The starting design was a nanobody of 119 residues, modelled against a DUF6318 domain-containing protein from Oryzihumus leptocrescens.

Target sequence: MPAAARAHTPAGAEAFARYFFAQFNASLQQAKPDLLGGLASDACKSCQAFIDTAVEYRTNGQHYSGEPFTVATVGAIDQQGNDETRVLVSGVQHPGAVVDASGKIVQQTKYQKGQFSVHLKWINGAWVAEELKVVK

Starting nanobody sequence: QVQLVESGGGLVQPGGSLRLSCAASGSTSGIIKMGWYRQAPGEQRESVASMVIVILFIYADSVKGRFTISRDNAKNTVALQMNSLKPEDTAVYYCHARVSSGGYIENYWGQGTQVTVSS

Predicted starting complex, target first:
Amino acid sequence: MPAAARAHTPAGAEAFARYFFAQFNASLQQAKPDLLGGLASDACKSCQAFIDTAVEYRTNGQHYSGEPFTVATVGAIDQQGNDETRVLVSGVQHPGAVVDASGKIVQQTKYQKGQFSVHLKWINGAWVAEELKVVK
Amino acid sequence: QVQLVESGGGLVQPGGSLRLSCAASGSTSGIIKMGWYRQAPGEQRESVASMVIVILFIYADSVKGRFTISRDNAKNTVALQMNSLKPEDTAVYYCHARVSSGGYIENYWGQGTQVTVSS
């Protein structure tokens, strides 16, 4: 985790949000759900959905070819004291493929713009994702 | 408990289009994935299109470019737009929802809607 993402500041929360999506991409590209599991609380149902997708890839011997989601902008938009921050993230899902162990394409994804609010809490000296919400 | 109700199936000629709709009701706050599966007679149920928290839109290779999964404005409704339909798309189409509740994963299915593509 980059040092910037460990800062107990709004800028640190923004850096953490960028890191979270880098780990989301890596978890699907490598079929490694553990890359994401340490960044989210058990309460984050949307985080669990992403983790479950990586688990499915691992179970089926599959992985994502290419970059699932590219972050364009991040910005802290709301704070409740020093320990809670919402970060607005915008980006794109690229057209891509899920491939099996032989390299055969088994699923495909389409281009999609995405914008969402990442609810972060500072717990035990680190940022943790509590919720992701779609912002339209 | 989540209840799923499909609508929009029917008989259509090859090359035609249909739009399936799935309405979710009940305890929907925990839904983490929604999608469509289909099952033709004598075949296993297969995934057609799914939507993981509106970031990952995932399609079977056989339907890419022809089918589009989307969320309606009510956010508890998921639609499947099916264009350029072929006889091999004939199947019962099931809405599916995956729900995370208290560390447990539950799967819910609709009763299915028949899609028949024949000349």
């Amino acid at each position: 985790m980059p040092a910037a993402a460990r800062a107990h500041t709004p800028a640190g929360a923004e850096a953490f949000a960028r890191y979270f999506f880098a780990q989301f991409n890596a978890s699907l590209q490598q079929a490694k759900p553990d890359l994401l599991g340490g960044l989210a609380s058990d309460a984050c149902k949307s985080c669990q959905a992403f983790i479950d997708t990586a688990v499915e890839y691992r179970t089926n011997g599959q992985h994502y070819s290419g970059e699932p989601f590219t972050v364009a902008t991040v910005g802290a938009i709301d704070q409740q004291g020093n320990d809670e921050t919402r970060v607005l993230v915008s980006g794109v899902q690229h057209p891509g493929a899920v491939v099996d162990a032989s390299g055969k394409i088994v699923q495909q994804t389409k281009y999609q713009k995405g914008q969402f609010s990442v609810h972060l809490k500072w717990i035990n000296g680190a940022w943790v994702a509590e919720e992701l919400k779609v912002v339209k | 408990q989540v209840q799923l109700v499909e609508s929009g199936g029917g008989l259509v000629q090859p090359g035609g289009s249909l739009r399936l709709s799935c309405a979710a009701s009940g305890s929907t706050s925990g839904i983490i994935k929604m999608g469509w599966y289909r099952q033709a007679p004598g075949e296993q149920r297969e995934s057609v299109a799914s939507m993981v928290i509106v970031i990952l839109f995932i399609y079977a290779d056989s339907v890419k470019g022809r089918f589009t999964i989307s969320r309606d404005n009510a956010k508890n409704t998921v639609a499947l737009q099916m264009n350029s339909l072929k006889p091999e798309d004939t199947a019962v189409y099931y809405c599916h929802a995956r729900v995370s509740s208290g560390g447990y994963i539950e799967n819910y299915w609709g009763q299915g809607t028949q899609v028949t593509v024949s000349s």

Residues are numbered sequentially along each chain, without an antibody numbering scheme. The binder's CDR2 made much of the contact: Val52 and Ile53 lay against a target helix around Ala49, Ile55 reached into a cluster of target phenylalanines, and Tyr59 formed a backbone hydrogen bond with Gln108 on a target strand. Lys33 in CDR1 and Arg98 in CDR3 made salt bridges to the target's Glu56 and Asp52, respectively.

All structures and binding effects described here were computed, and none was measured. Each variant was built on, and compared with, the best design so far, called the baseline.

The first variant carried R98L in CDR3, where arginine had packed against the target's Asp52 and paired with its charge. Binding was evaluated for this replacement and was predicted to suffer. The variant had no reliable pose, so its contacts could not be read. Leucine is shorter and uncharged, and the loss of the salt bridge was the likely cost. The baseline stayed unchanged.

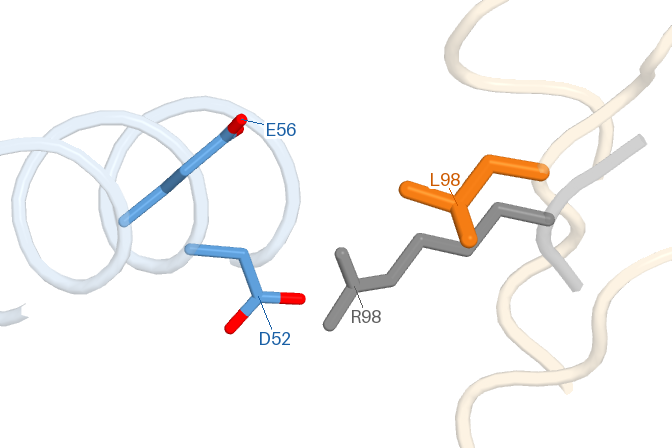
R98L is shown beside target Asp52 and Glu56, with the old side chain in gray, the new one in orange and the target's residues in blue. Dashes in these pictures mark polar contacts in a single prediction; the discussion ignores those that don't recur across predictions.

L56F altered a CDR2 leucine that rested on the target's helical Phe24 and Leu28 and hydrogen-bonded through its backbone to Gln93. Checked in silico, it looked like a downgrade and was dropped. The model could not place this variant with confidence. Phenylalanine is also hydrophobic, but its larger, rigid ring may have fitted poorly in the space that leucine occupied.

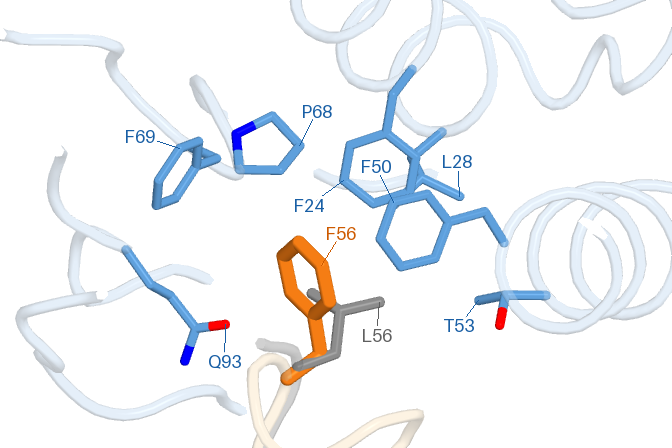
L56F is shown with target residues including Phe24, Leu28 and Gln93.

Next door in CDR2, I55F replaced the isoleucine lying among the target's Phe21, Phe24, Phe50 and Phe116. Predicted affinity increased relative to the baseline, and the replacement was carried forward. The new ring kept Phe24 and Phe116 as partners and reached Phe69 and Gln93, while Phe21 and Phe50 dropped out of contact in this model. Elsewhere, binder Val52 lost its packing on Phe50, and Leu56 lost both its packing on Leu28 and its hydrogen bond to Gln93. A better fit of the ring among aromatic neighbours probably outweighed these losses. The same added bulk had thus fared differently at adjacent positions.

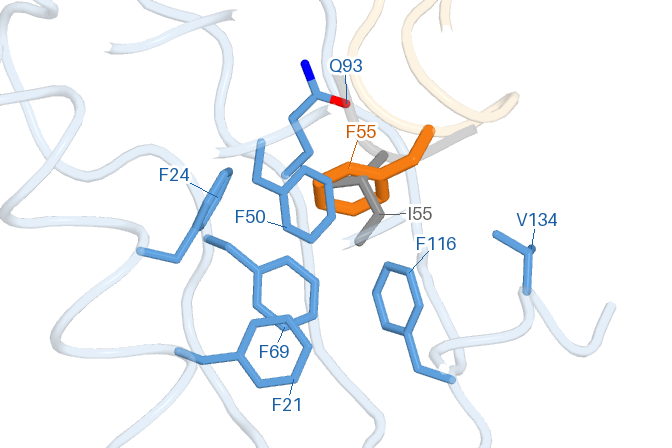
I55F is shown among target residues including Phe21, Phe24, Phe50, Phe69, Gln93 and Phe116.

I53R put a long, charged side chain in CDR2 where isoleucine had been packing against the target's Ser46. When binding was evaluated, the replacement was predicted to help, and it joined Phe55 in the baseline. Arginine kept the Ser46 contact and extended along the helix to Lys45, while binder Val54 gained packing on the target's Phe50 and Phe116. No salt bridge appeared, and Lys45 is itself positive, so the benefit more likely came from added packing than from charge attraction.

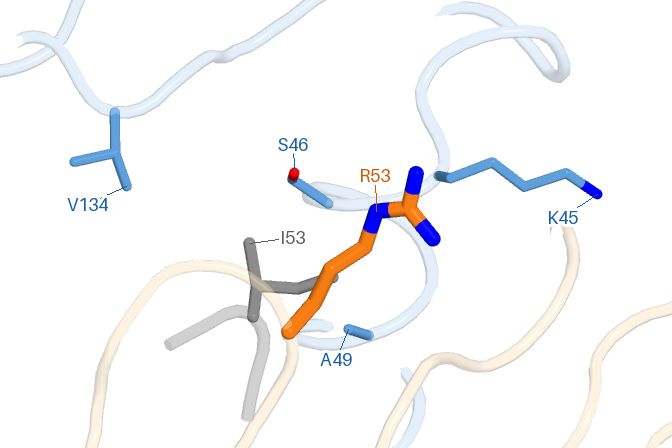
I53R is shown with target Lys45, Ser46, Ala49 and Val134.

R53Y and V54G were made together in CDR2. Arg53 had lain on the target's Lys45 and Ser46, and Val54 on Ser46, Phe50, Phe116 and Val134. In silico, the pair looked like a wash, and the baseline was retained. Tyrosine kept both of arginine's partners and added Ala49, whereas glycine only grazed Val134. Either both replacements mattered little or a gain offset a loss, and this variant could not tell the two apart.

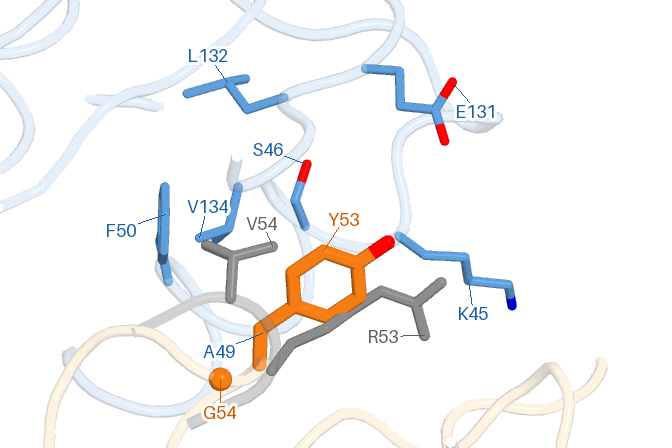
R53Y and V54G are shown with target residues including Lys45, Ser46, Ala49, Phe50 and Val134.

R53K exchanged one positive side chain for another at the position facing the target's Lys45 and Ser46. Computed affinity fell below that of the baseline, so arginine stayed. Lysine touched the same residues, which left the difference unexplained by the contacts. Positive charge was evidently not sufficient. One possibility is that a broad, flat group, which arginine and tyrosine both have, covered this helix surface better than a slender amine.

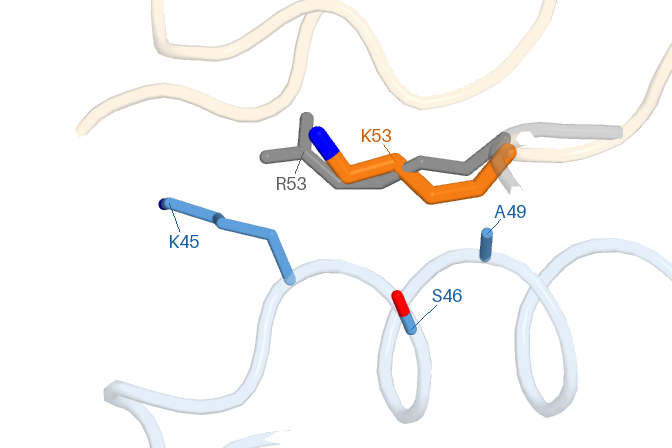
R53K is shown with target Lys45, Ser46 and Ala49.

Another variant combined V52P and F57P in CDR2, where Val52 had packed on the target's Ala49 and Phe57 on its Gln112. The evaluation predicted that the pair hurt binding severely, and it was discarded. No trustworthy pose emerged. Proline restricts the backbone and lacks an amide hydrogen, so either replacement could have distorted the segment that presents Arg53 and Phe55 to the target.

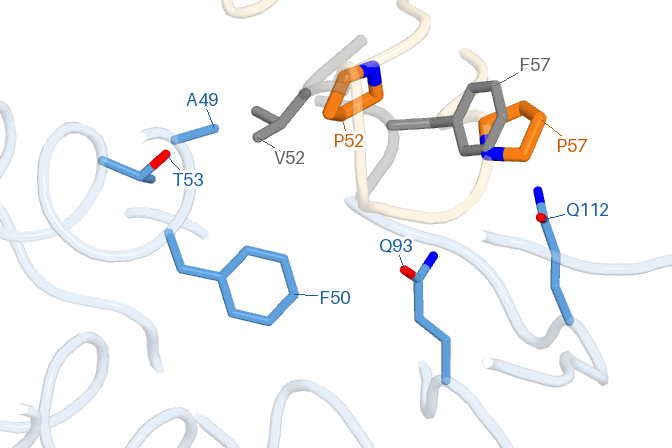
V52P and F57P are shown with target residues including Ala49 and Gln112.

V52P was then paired with F57E, again altering the binder residues that touched the target's Ala49 and Gln112. The computational check pointed to a large downgrade, and the baseline stood. This variant also lacked a dependable pose. The shared Pro52 was a natural suspect, but both variants also removed the Phe57 ring, so neither position could be blamed alone.

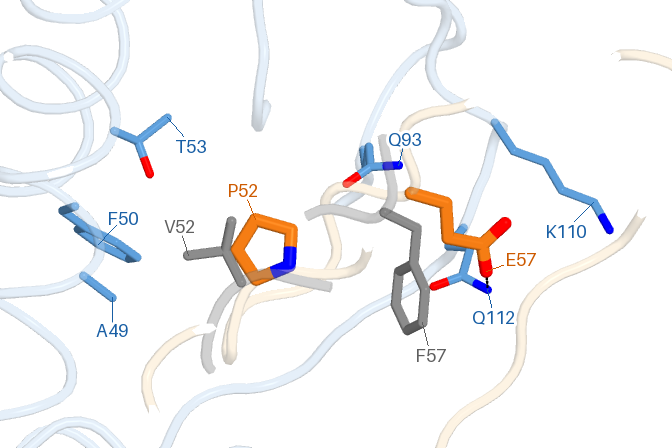
V52P and F57E are shown with target residues including Ala49, Lys110 and Gln112.

L56E in CDR2 came with S100T in CDR3. By this stage Leu56 only brushed the target's Phe24, Leu28, Thr53, Gln93 and Thr109, while Ser100 hydrogen-bonded to Gln48 and, through its backbone, to Lys45. Predicted affinity dropped steeply against the baseline, and neither replacement was kept. The binder's position was too uncertain to give new contacts. Glutamate may have been costly in partly hydrophobic surroundings, since a charge gives up favourable contact with water on entering them, although a contribution from Thr100 could not be excluded.

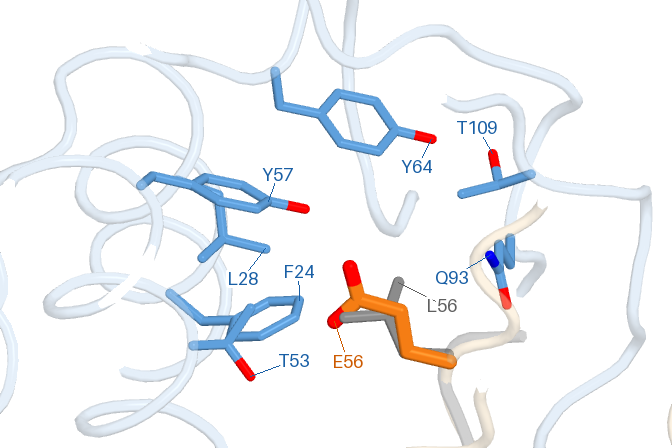
L56E is shown with the variant laid onto the earlier design's pose, near target residues including Phe24, Leu28, Thr53, Gln93 and Thr109.

N107D added a negative charge at a CDR3 position with no persistent target contact. It was predicted neither to help nor to hurt binding, and it was not adopted. Aspartate found no steady partner either, which probably explains why the charge made so little difference.

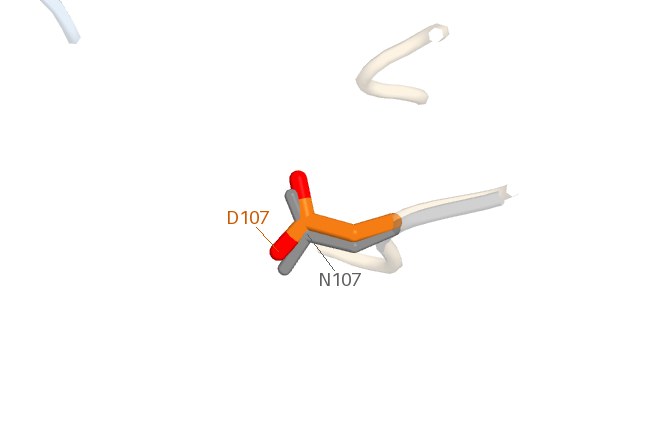
N107D is shown with no target residue close enough to be drawn.

I105P changed a CDR3 isoleucine that lightly touched the target's Asp52. Checked in silico, it came out about level with the baseline, which was left as it was. Proline made the same marginal contact, and binder Arg98 gained packing on Asp52 without a clear benefit overall. This peripheral part of the loop seemed able to accommodate a constrained backbone.

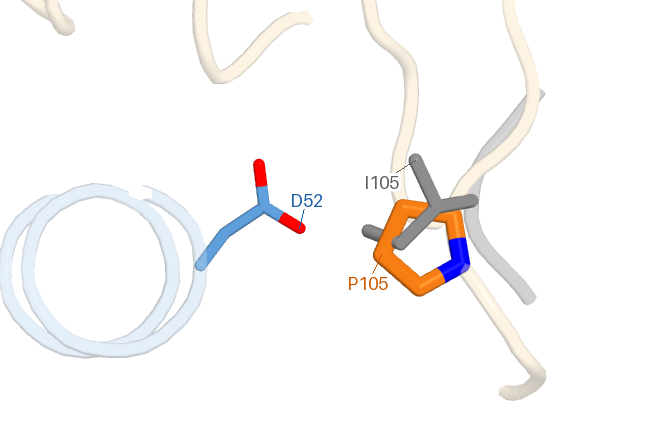
I105P is shown beside target Asp52.

F55N and L56E made adjacent CDR2 residues polar. Phe55 had been nestled against the target's Phe24, Phe50, Phe69, Gln93 and Phe116, with Leu56 loosely touching Phe24, Leu28 and their neighbours. Modelled affinity decreased sharply relative to the baseline, and the variant was set aside. It yielded no convincing pose. A small amide and a carboxylate would be poor partners for aromatic rings, but Glu56 had already appeared in a much weaker prediction, so the share due to Asn55 remained unknown.

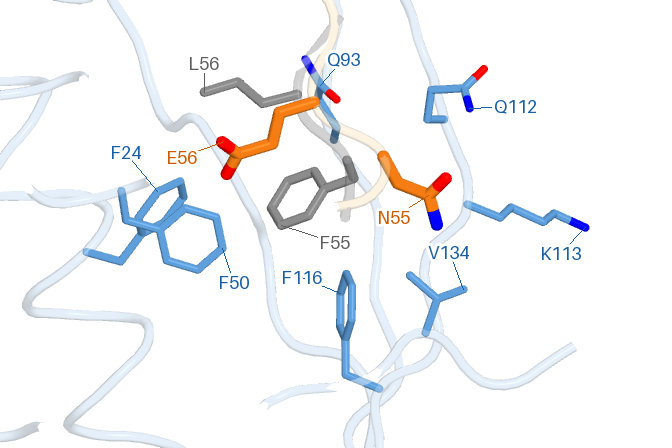
F55N and L56E are shown with the variant laid onto the earlier design's pose, near target residues including Phe24, Phe50, Gln93 and Phe116.

I58T in CDR2 was combined with S100Y in CDR3. Ile58 had packed against Gln107 on a target strand, and Ser100 had hydrogen-bonded to the target's Lys45 and Gln48. Binding was predicted to improve, and both replacements entered the baseline. Threonine, branched like isoleucine, preserved the packing on Gln107 and added a hydrogen bond to it. Tyrosine gave up serine's hydrogen bonds and packed against Gln48 instead. Binder Arg53 also gained contact with Ala49, while Val54 lost Phe50 and Phe116. The new hydrogen bond and the larger ring surface were both plausible sources of the gain, but neither replacement was tested alone.

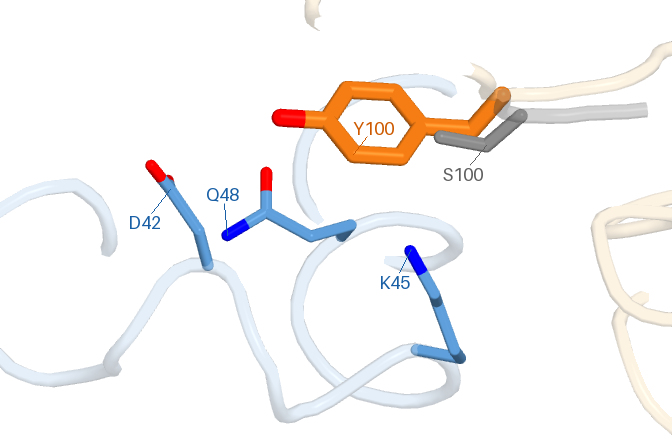
S100Y is shown with target Asp42, Lys45 and Gln48.

Y104S and N107D altered CDR3 residues that made no lasting contact with the target. The in silico comparison showed essentially no change, and the pair was not carried forward. Neither serine nor aspartate engaged the target, suggesting that these side chains contributed little to recognition.

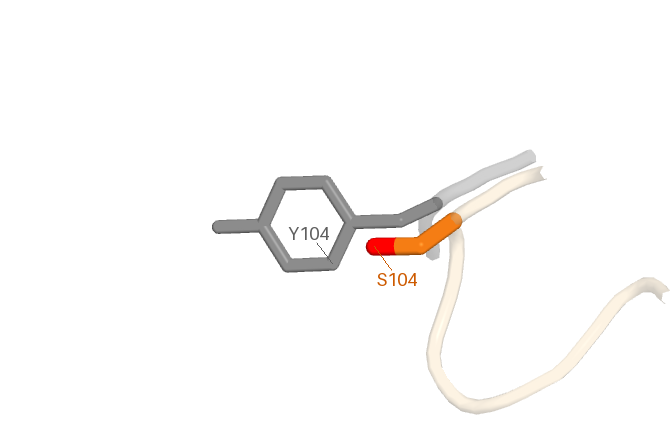
Y104S is shown with no target residue near enough to be drawn.

V54G, this time alone, removed the CDR2 side chain that now packed only on the target's Val134. Predicted affinity was maintained relative to the baseline, which kept its valine. Glycine made just a glancing contact with Val134, and binder Phe55 lost its packing on Gln93. Valine therefore seemed to add little, which made it more plausible that the earlier R53Y and V54G pair had been two nearly neutral changes, although the baseline had since changed.

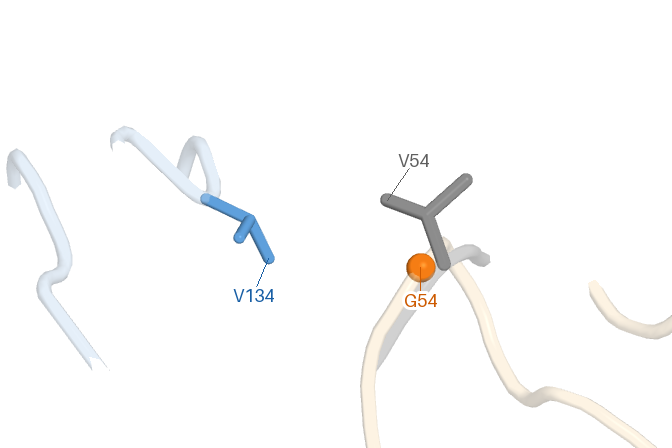
V54G is shown beside target Val134.

The best design overall carried I53R, I55F, I58T and S100Y. It was predicted to bind far better than the starting nanobody, and its interface was modelled with confidence.

Final nanobody sequence: QVQLVESGGGLVQPGGSLRLSCAASGSTSGIIKMGWYRQAPGEQRESVASMVRVFLFTYADSVKGRFTISRDNAKNTVALQMNSLKPEDTAVYYCHARVYSGGYIENYWGQGTQVTVSS

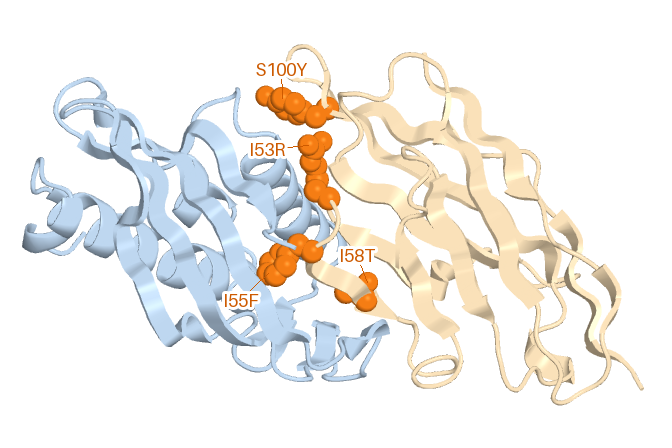
The whole final complex is shown with the target in pale blue, the binder in pale orange and the side chains that differ from the start as orange spheres.

For this target, the predictions favored an aromatic side chain at binder position 55, set among the target's Phe24, Phe50, Phe69 and Phe116. Along the target helix, they favored arginine over isoleucine or lysine at position 53, with tyrosine a possible alternative, and a salt-bridging arginine at position 98. In the final model, Arg98 paired with the target's Asp52 and Glu56, and the untested binder Lys33 also paired with Glu56. Thr58 and Tyr100 were favored as a pair, offering a small hydrogen-bonding side chain to the target's Gln107 and a ring to its Gln48. Binder Tyr59, Ala60, Asp61 and Lys64, also untested, added hydrogen bonds along the target strand at Gln107 and Gln108.

The predictions argued against leucine at binder position 98 and phenylalanine at 56. They also disfavored the combinations that placed glutamate at 56, asparagine at 55, or proline at 52 with the loss of Phe57, although individual blame there was uncertain. Positions 54, 104, 105 and 107 tolerated the replacements tried, with no predicted gain.